# Side-chain swaps in a minibinder against a cyanobacterial NUDIX hydrolase

The target was a NUDIX hydrolase from Cyanophyceae.

Target sequence: MPIQVAIAILCQDNQFLMQLRDNIPEIIYPGHWAFFGGHLELEEPPAAAVRRELAEEIGHVPSQLSLFKSYDDDHVIRHVFYAPLTVSIDALELNEGWDMGFFTLEDVHRGDRYSERAGKVCPLGALHQQILLDFWEHNRLLG

Starting binder sequence: MFTLESYLEGAEAFRKLSGSPKELIKKKAKEFVNLSFDYLKYGNFSEKDKKEIKRIAKRIGKHLQ

Backbone model:
């Protein structure tokens, strides 16, 4: 049975807020930038899941969350939501992960970004990079 | 069969996969998250233990995100 996840593209000032995953050897892609989110709980709608995960991970839930696209993979269905982030990053609480930070489009294309907390440049996960590029392409065509 | 002890043993077995090929880790993470749903659905756990199962499942499920 495929697992379903809900993840969020959080937009502010033409930039995307990303989470730096903890740098521990027990996980894949340790120390990589990735979206906030998590898997759905039993019988949980995707929109409810993304709201729950944002509340847990950054202490803030955007008032408007829209589905961008669902991606099917061998093991997982990823429901990608997007929302404007209308509060300053200083108003957020990083409750999970090593760091958080904004990616410009140039950062997305390059596929990495410096992390103050890690003291080094850390890679953006390739799948999440592609999702951001798809999202940018979609917005450009709309407008 | 659905005891917290057996669940935690499964989580530890997953942790020992560190260093395995990424596709194997993703497959095992998928299997473990589905197992966690079975524990939550068919098990007879306190709310405290359900919360712990959900916490562990979320952490392992991050491999699939």
């Amino acid at each position: 049975m495929p697992i379903q996840v809900a993840i969020a593209i959080l937009c502010q000032d033409n930039q995307f807020l990303m989470q730096l995953r903890d740098n521990i050897p027990e996980i894949i892609y340790p120390g990589h930038w990735a979206f906030f989110g998590g898997h759905l709980e039993l019988e949980e709608p995707p929109a409810a899941a993304v709201r729950r995960e944002l509340a847990e991970e950054i202490g803030h839930v955007p008032s408007q969350l829209s589905l961008f696209k669902s991606y099917d993979d061998d093991h997982v269905i990823r429901h990608v939501f997007y929302a404007p982030l209308t509060v300053s990053i200083d108003a957020l609480e990083l409750n999970e992960g090593w760091d958080m930070g904004f990616f410009t489009l140039e950062d997305v294309h390059r596929g990495d970004r410096y992390s103050e907390r890690a003291g080094k440049v850390c890679p953006l996960g390739a799948l999440h990079q592609q999702i951001l590029l798809d999202f940018w392409e979609h917005n450009r065509l709309l407008g | 069969m659905f005891t917290l002890e057996s669940y935690l043993e499964g989580a530890e077995a997953f942790r020992k996969l560190s260093g395995s090929p990424k596709e194997l880790i993703k497959k095992k993470a998928k299997e473990f998250v589905n197992l966690s749903f079975d524990y939550l659905k068919y098990g007879n756990f306190s709310e405290k233990d359900k919360k712990e199962i959900k916490r562990i499942a979320k952490r392992i499920g991050k491999h699939l995100q």

Each reported effect rests on a prediction of the interface, so structures and outcomes alike were computed rather than measured.

## 1. K26Q

K26Q, compared with the starting binder as incumbent, produced equivalent predicted binding. Lys26, in the binder's second helix, had rested against target Ile28, which glutamine only grazed. Neither that contact nor the charge appeared to matter much, and the swap was not kept.

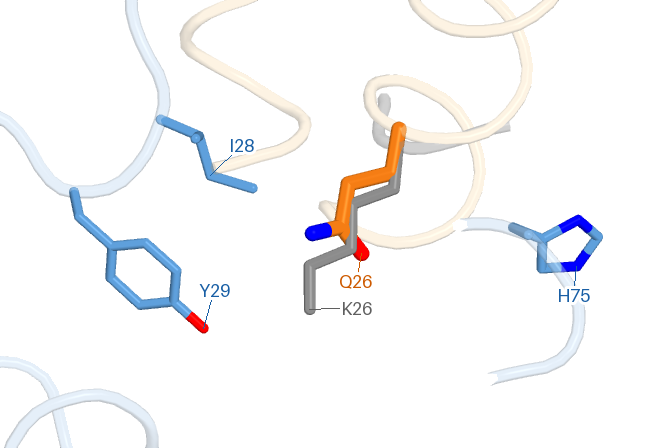
K26Q beside target Ile28, Tyr29 and His75, with the old side chain gray, the new one orange and target residues blue. Each close-up shows one of several predicted models, with close polar atoms joined by dashes; some don't hold up in repeat predictions, and the text doesn't count them.

## 2. K62L

Bearing K62L, the binder was predicted to bind far less strongly. Lys62, in the third helix, had formed salt bridges with target Glu57 and Glu96 and hydrogen-bonded to the Gly37 backbone. The mutant could not be placed reliably, probably because leucine offered these acidic groups no polar partner.

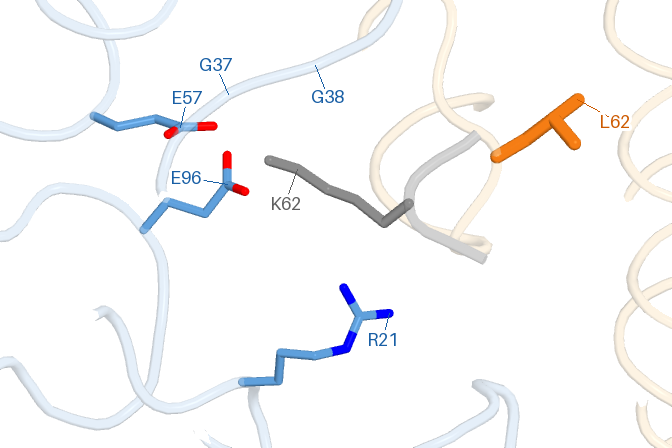
K62L laid onto the incumbent's pose, near target Arg21, Gly37, Glu57 and Glu96.

## 3. R15G+N34D+R59I

The R15G+N34D+R59I mutant fell far short of the incumbent in predicted binding. Arg15 in the first helix had lain against target Glu26, Asn34 in the second had hydrogen-bonded to the backbone of target Met1, and Arg59 in the third had no consistent partner. No dependable pose emerged. Each swap made the binder more negative against an acidic surface, a possible cause, but none was isolated.

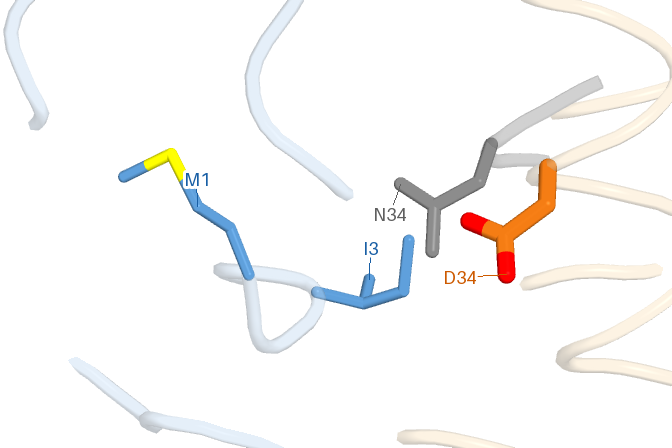
N34D beside target Met1 and Ile3.

## 4. F37L+K58F

The verdict on F37L+K58F was much poorer predicted binding. Phe37, in the second helix, had covered target His39, Glu41 and Leu42, while Lys58, in the third, had paired with target Glu53, Glu56, Glu57 and Glu96. The mutant's position was uncertain. Phenylalanine cannot balance that cluster of charges, although the smaller side chain at 37 may also have contributed.

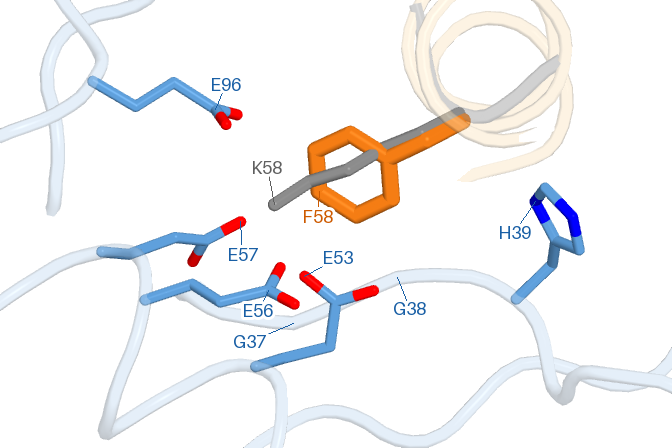
K58F laid onto the incumbent's pose, near target Glu53, Glu56, Glu57 and Glu96.

## 5. E23D+F37L

Relative to the incumbent, E23D+F37L gave looser predicted binding. Position 23, in the second helix, merely brushed target His75 with either side chain. Leu37 kept target Leu42 but lost His39 and Glu41, suggesting that the broad aromatic ring was useful. This milder decline also implied that K58F had added to the damage in the preceding mutant.

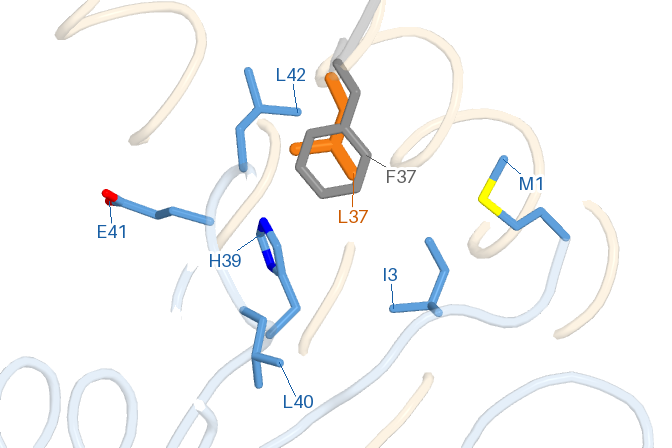
F37L beside target His39, Glu41 and Leu42.

## 6. Q65I

With Q65I, the binder was expected to bind more strongly. The C-terminal glutamine had touched target Ile7 and Gly37 and hydrogen-bonded to the Phe35 backbone. Isoleucine gave up that bond but added contacts with target Val5 and Gly38, while its backbone still bonded to Arg78 and His128. A branched hydrocarbon apparently suited this partly nonpolar pocket better than an amide. Among other shifts, binder Phe14 and Ile25 gained target Ile28 and Tyr29, respectively. This mutant became the incumbent.

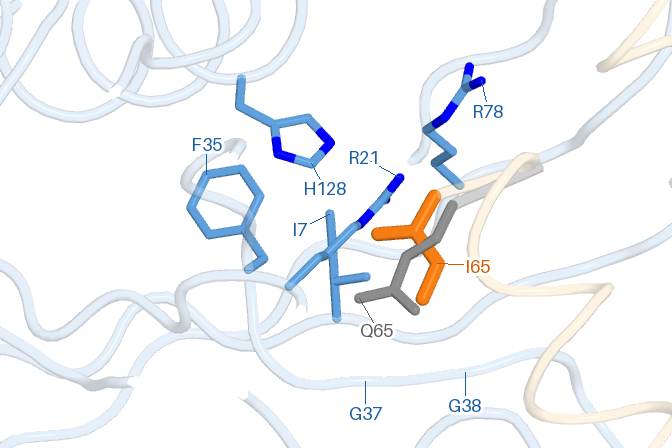
Q65I among target Ile7, Phe35, Gly37, Gly38, Arg78 and His128.

## 7. V33Y

In predicted binding, V33Y trailed the incumbent by a wide margin. Val33, in the second helix, had nestled against target Ile3 and His39. With tyrosine, no credible arrangement of the complex was found, suggesting that the space suited a compact side chain better than a large ring.

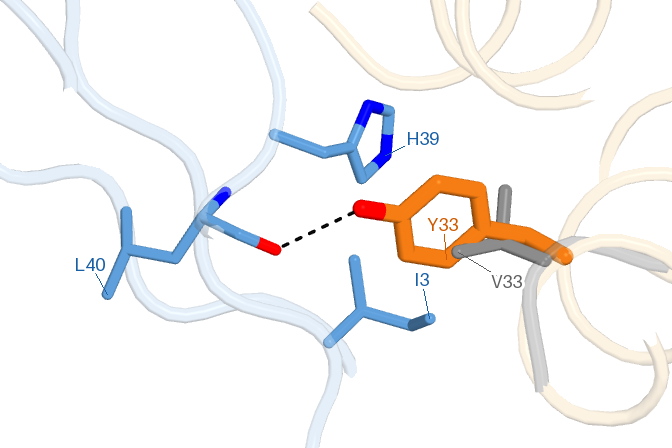
V33Y beside target Ile3, His39 and Leu40.

## 8. I25L+K58Y

For I25L+K58Y, the result was much poorer predicted binding. Ile25, in the second helix, had contacted target Ile28 and Tyr29, whereas leucine held neither consistently. Tyr58 lay against target Glu53 and Glu96 and hydrogen-bonded to Glu57, but the lysine's salt bridges were gone. A neutral hydroxyl was probably a poor substitute for the charge, though the two losses could not be separated.

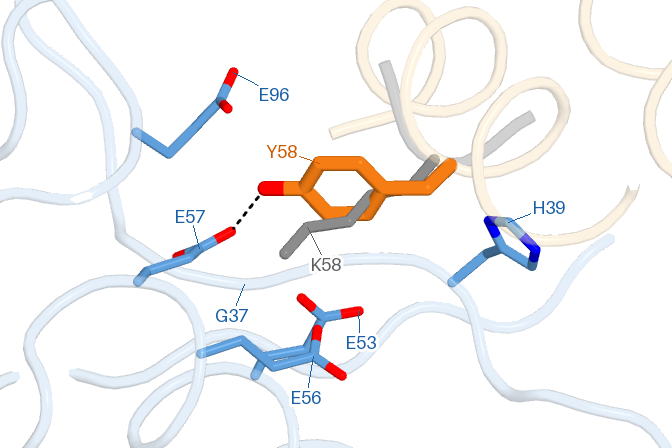
K58Y among target Glu53, Glu56, Glu57 and Glu96.

## 9. L64K

Set against the incumbent, L64K produced far looser predicted binding. Leu64, at the end of the third helix, had sat against target Ile3 and Val76, with its backbone bonded to Arg78. The mutant had no trustworthy pose. Lysine presumably brought a charge into a nonpolar patch, so positive charge was not welcome everywhere on this target.

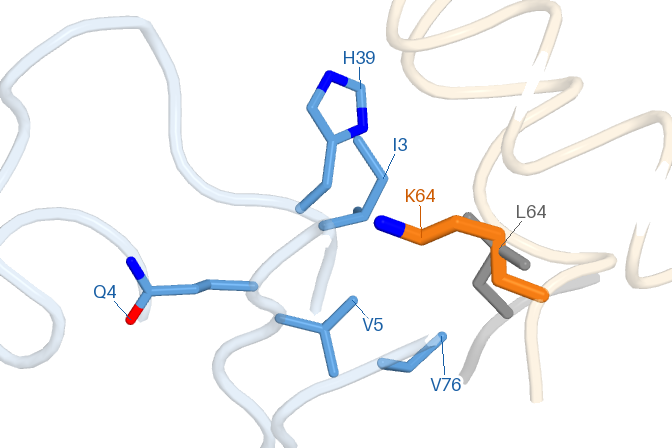
L64K laid onto the incumbent's pose, near target Ile3, Val5 and Val76.

## 10. S18I+K54H+H63Y

Carrying S18I+K54H+H63Y, the binder was predicted to bind less strongly. Ile18, in the loop after the first helix, reached target Pro25 and Glu26, and His54, in the third helix, settled against target Glu41. Tyr63 preserved the histidine's packing with target Ile27 and Ile28, but its hydrogen bond went to the backbone of Glu26 instead of Ile28. Binder Phe14, Arg15 and Ile25 each lost a contact along the same target loop, which may have outweighed the gains.

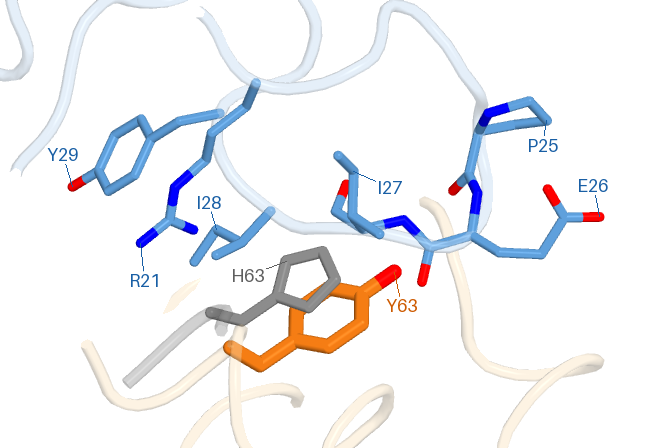
H63Y beside target Glu26, Ile27, Ile28 and Tyr29.

## 11. K58Q+R59M+K62E

The modelled binding of K58Q+R59M+K62E greatly underperformed the incumbent's. The swaps removed both lysines serving the target's glutamate cluster, along with Arg59, which in the incumbent lay against target Ile24 and Glu26. The complex could not be modelled with confidence. Lost salt bridges and repulsion of the new Glu62 offered a likely explanation.

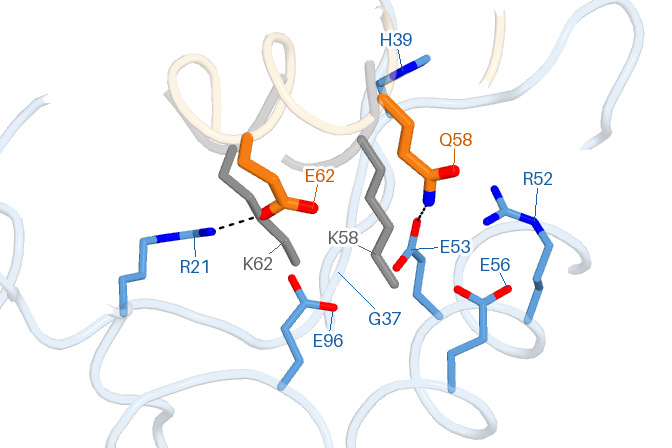
K62E and K58Q near target Arg21, Glu53, Glu56 and Glu96.

## 12. V33F+I60R

The outcome of V33F+I60R was much weaker predicted binding. Phe33 retained the valine's partners, target Ile3 and His39, while Arg60, in the third helix, lost the isoleucine's contact with target Glu26. Binder Phe14, Arg15 and Ile25 again lost contacts with the target loop. A bulky ring at 33 may have shifted the binder, but the contacts did not clearly explain so large a decline.

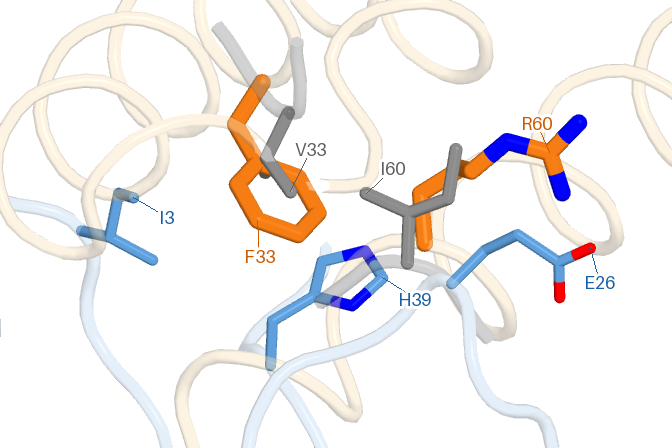
V33F and I60R with target Ile3, Glu26 and His39.

## 13. K30S+K62Y

K30S+K62Y produced tighter predicted binding than the incumbent. In the second helix, Lys30 had leaned on target Ile3 and His75, whereas the short serine hydrogen-bonded to the His75 backbone. Tyr62 replaced the salt bridges to target Glu57 and Glu96 with hydrogen bonds and lay against Arg21 and Ile27. Unlike leucine, it could still satisfy the acids, which may explain why it was tolerated. Both swaps passed into the new incumbent, with neither individually credited.

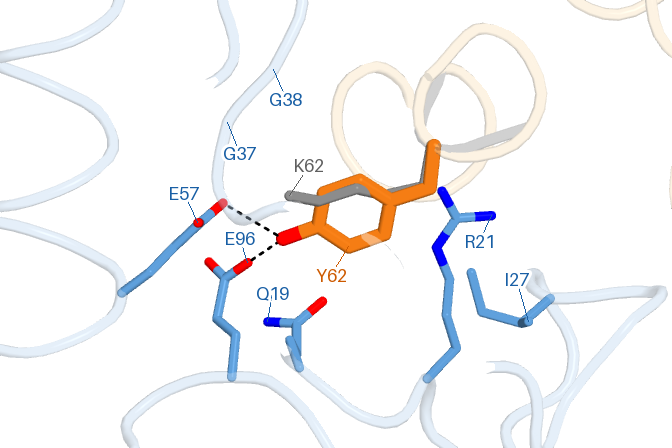
K62Y among target Arg21, Ile27, Glu57 and Glu96.

## 14. V33Y+R59L+L64W

Bearing V33Y+R59L+L64W, the binder was expected to bind far less strongly. Large rings replaced the aliphatic residues facing target Ile3, His39 and Val76, and leucine replaced the arginine beside target Ile24 and Glu26. No reliable pose resulted. V33Y had been very damaging alone, so little could be concluded about the other swaps.

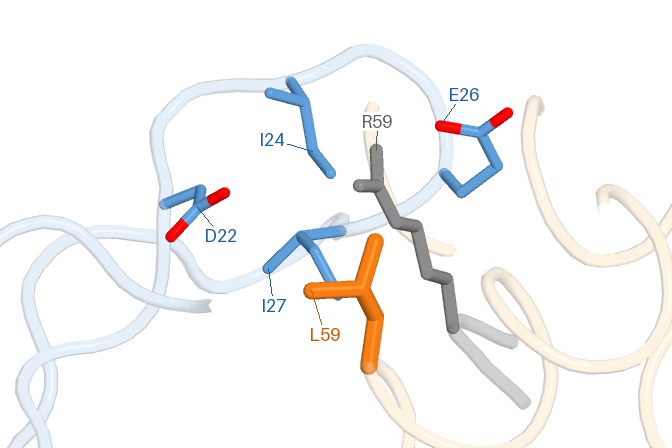
R59L laid onto the incumbent's pose, near target Ile24, Glu26 and Ile27.

## 15. K22E+Y62K

The K22E+Y62K mutant paralleled the incumbent in predicted binding. Glu22, in the second helix, only skimmed target Tyr29, on which the lysine had rested. Lys62 recovered its salt bridges to target Glu57 and Glu96 and its bond to the Gly37 backbone, but stood near the positive Arg21. Unless the swaps offset each other, lysine and tyrosine served about equally, hinting that Ser30 had supplied the earlier gain. The incumbent was retained.

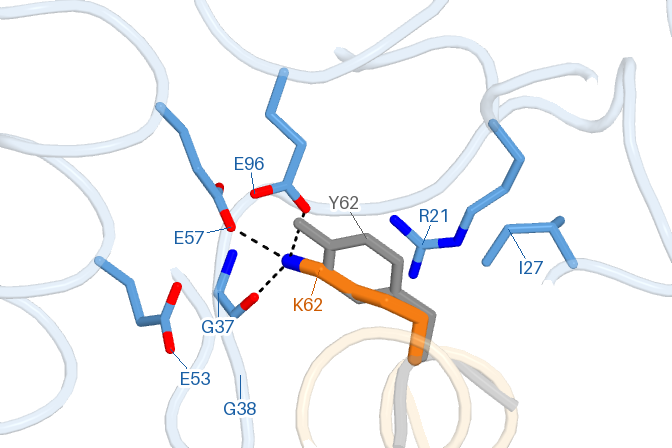
Y62K among target Arg21, Gly37, Glu57 and Glu96.

## 16. R15A+F37S+R59L

The verdict on R15A+F37S+R59L was far poorer predicted binding. Arg15 had contacted target Pro25, Phe37 had covered target Ile3, His39 and Leu42, and Arg59 had met target Ile24 and Glu26. None of the smaller replacements kept a stable contact, and the salt bridge from binder Arg55 to target Glu26 also disappeared. The decline probably reflected losses at several sites.

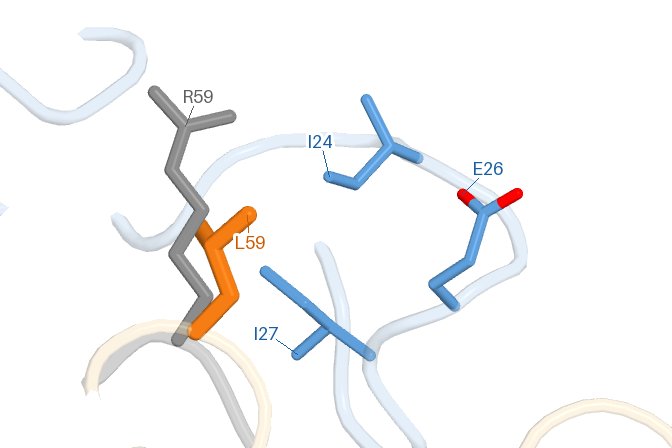
R59L beside target Ile24, Glu26 and Ile27.

## 17. H63F

Compared with the incumbent, H63F gave looser predicted binding. His63, in the third helix, had fitted against target Ile27 and Ile28 and hydrogen-bonded to the Ile28 backbone. Phenylalanine, whose ring has no polar atom, kept only the packing with Ile28. Tyr63 had also lacked that bond, suggesting that histidine's size and polarity together suited this loop.

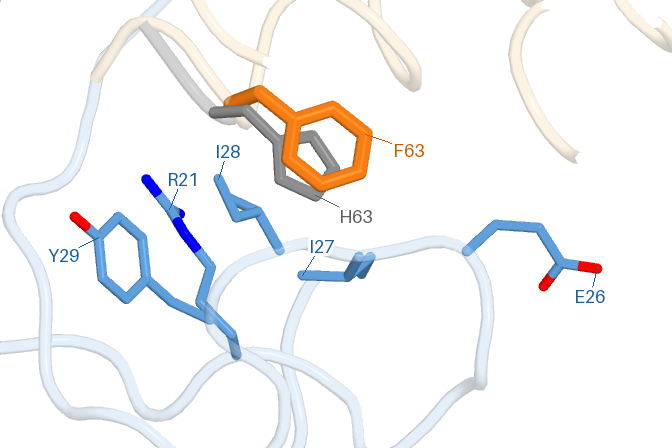
H63F beside target Glu26, Ile27, Ile28 and Tyr29.

## 18. S18Q+K26I+Y62K

With S18Q+K26I+Y62K, the binder was predicted to bind more strongly. Gln18 lay against target Ile28, which serine had scarcely reached. In the incumbent, Lys26 had paired with target Asp73 but also approached the like-charged Arg78; isoleucine removed both interactions and lightly touched target His75, Val76 and Arg78. Lys62 formed a salt bridge with target Glu57, and binder Leu64 gained target Val5. Better packing and relief of repulsion were plausible causes, although no swap was isolated. All three were kept.

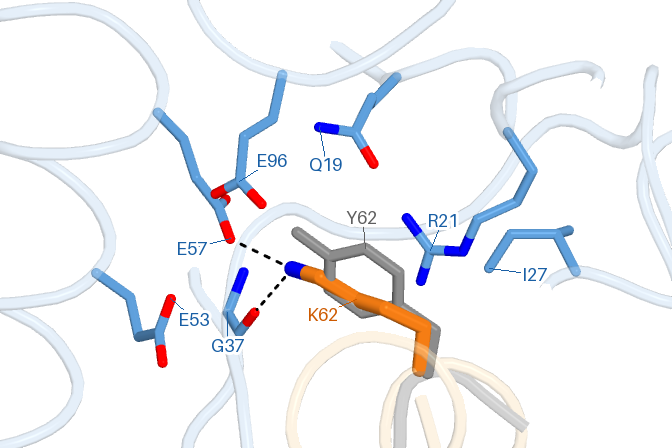
Y62K among target Arg21, Ile27, Gly37, Glu57 and Glu96.

## The best design and the target's preferences

This last mutant was the best overall. It differed from the start by S18Q+K26I+K30S+Q65I, had far better predicted binding, and formed a confidently modelled interface.

Final binder sequence: MFTLESYLEGAEAFRKLQGSPKELIIKKASEFVNLSFDYLKYGNFSEKDKKEIKRIAKRIGKHLI

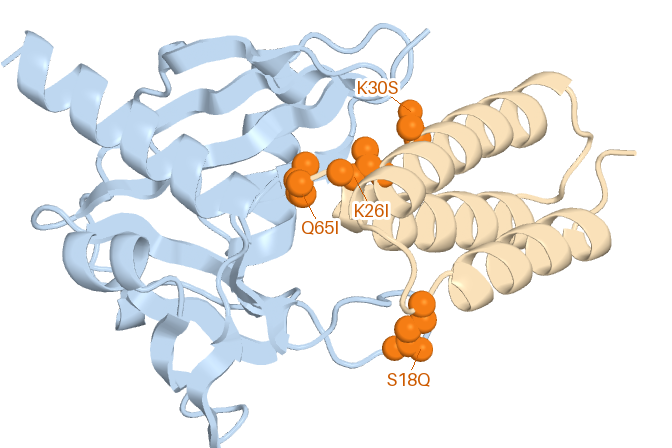
The final complex, with the target pale blue, the binder pale orange and side chains that differ from the start as orange spheres.

The predictions favored a binder whose third helix and terminus matched neighboring acidic and nonpolar sites. Facing target Glu53, Glu56, Glu57 and Glu96, they favored lysine at binder position 58 and a long hydrogen-bond donor, lysine or tyrosine, at 62. Leu64 and Ile65 suited the nonpolar surface of target Ile3, Val5, Ile7 and Val76, and Q65I was the only improvement traced to a single swap. His63 provided both packing and a hydrogen bond at target Ile28.

Along the second helix, the predictions favored compact Val33 and aromatic Phe37 over target Ile3 and His39. Ser30 beside target His75, together with Gln18 and Ile26, belonged to the preferred combination, but their individual value remained uncertain. They disfavored leucine at 62, lysine at 64, tyrosine at 33 and phenylalanine at 63. On the weaker evidence of combined swaps, they also argued against shrinking Phe37 or replacing Lys58 or Arg59 with neutral residues.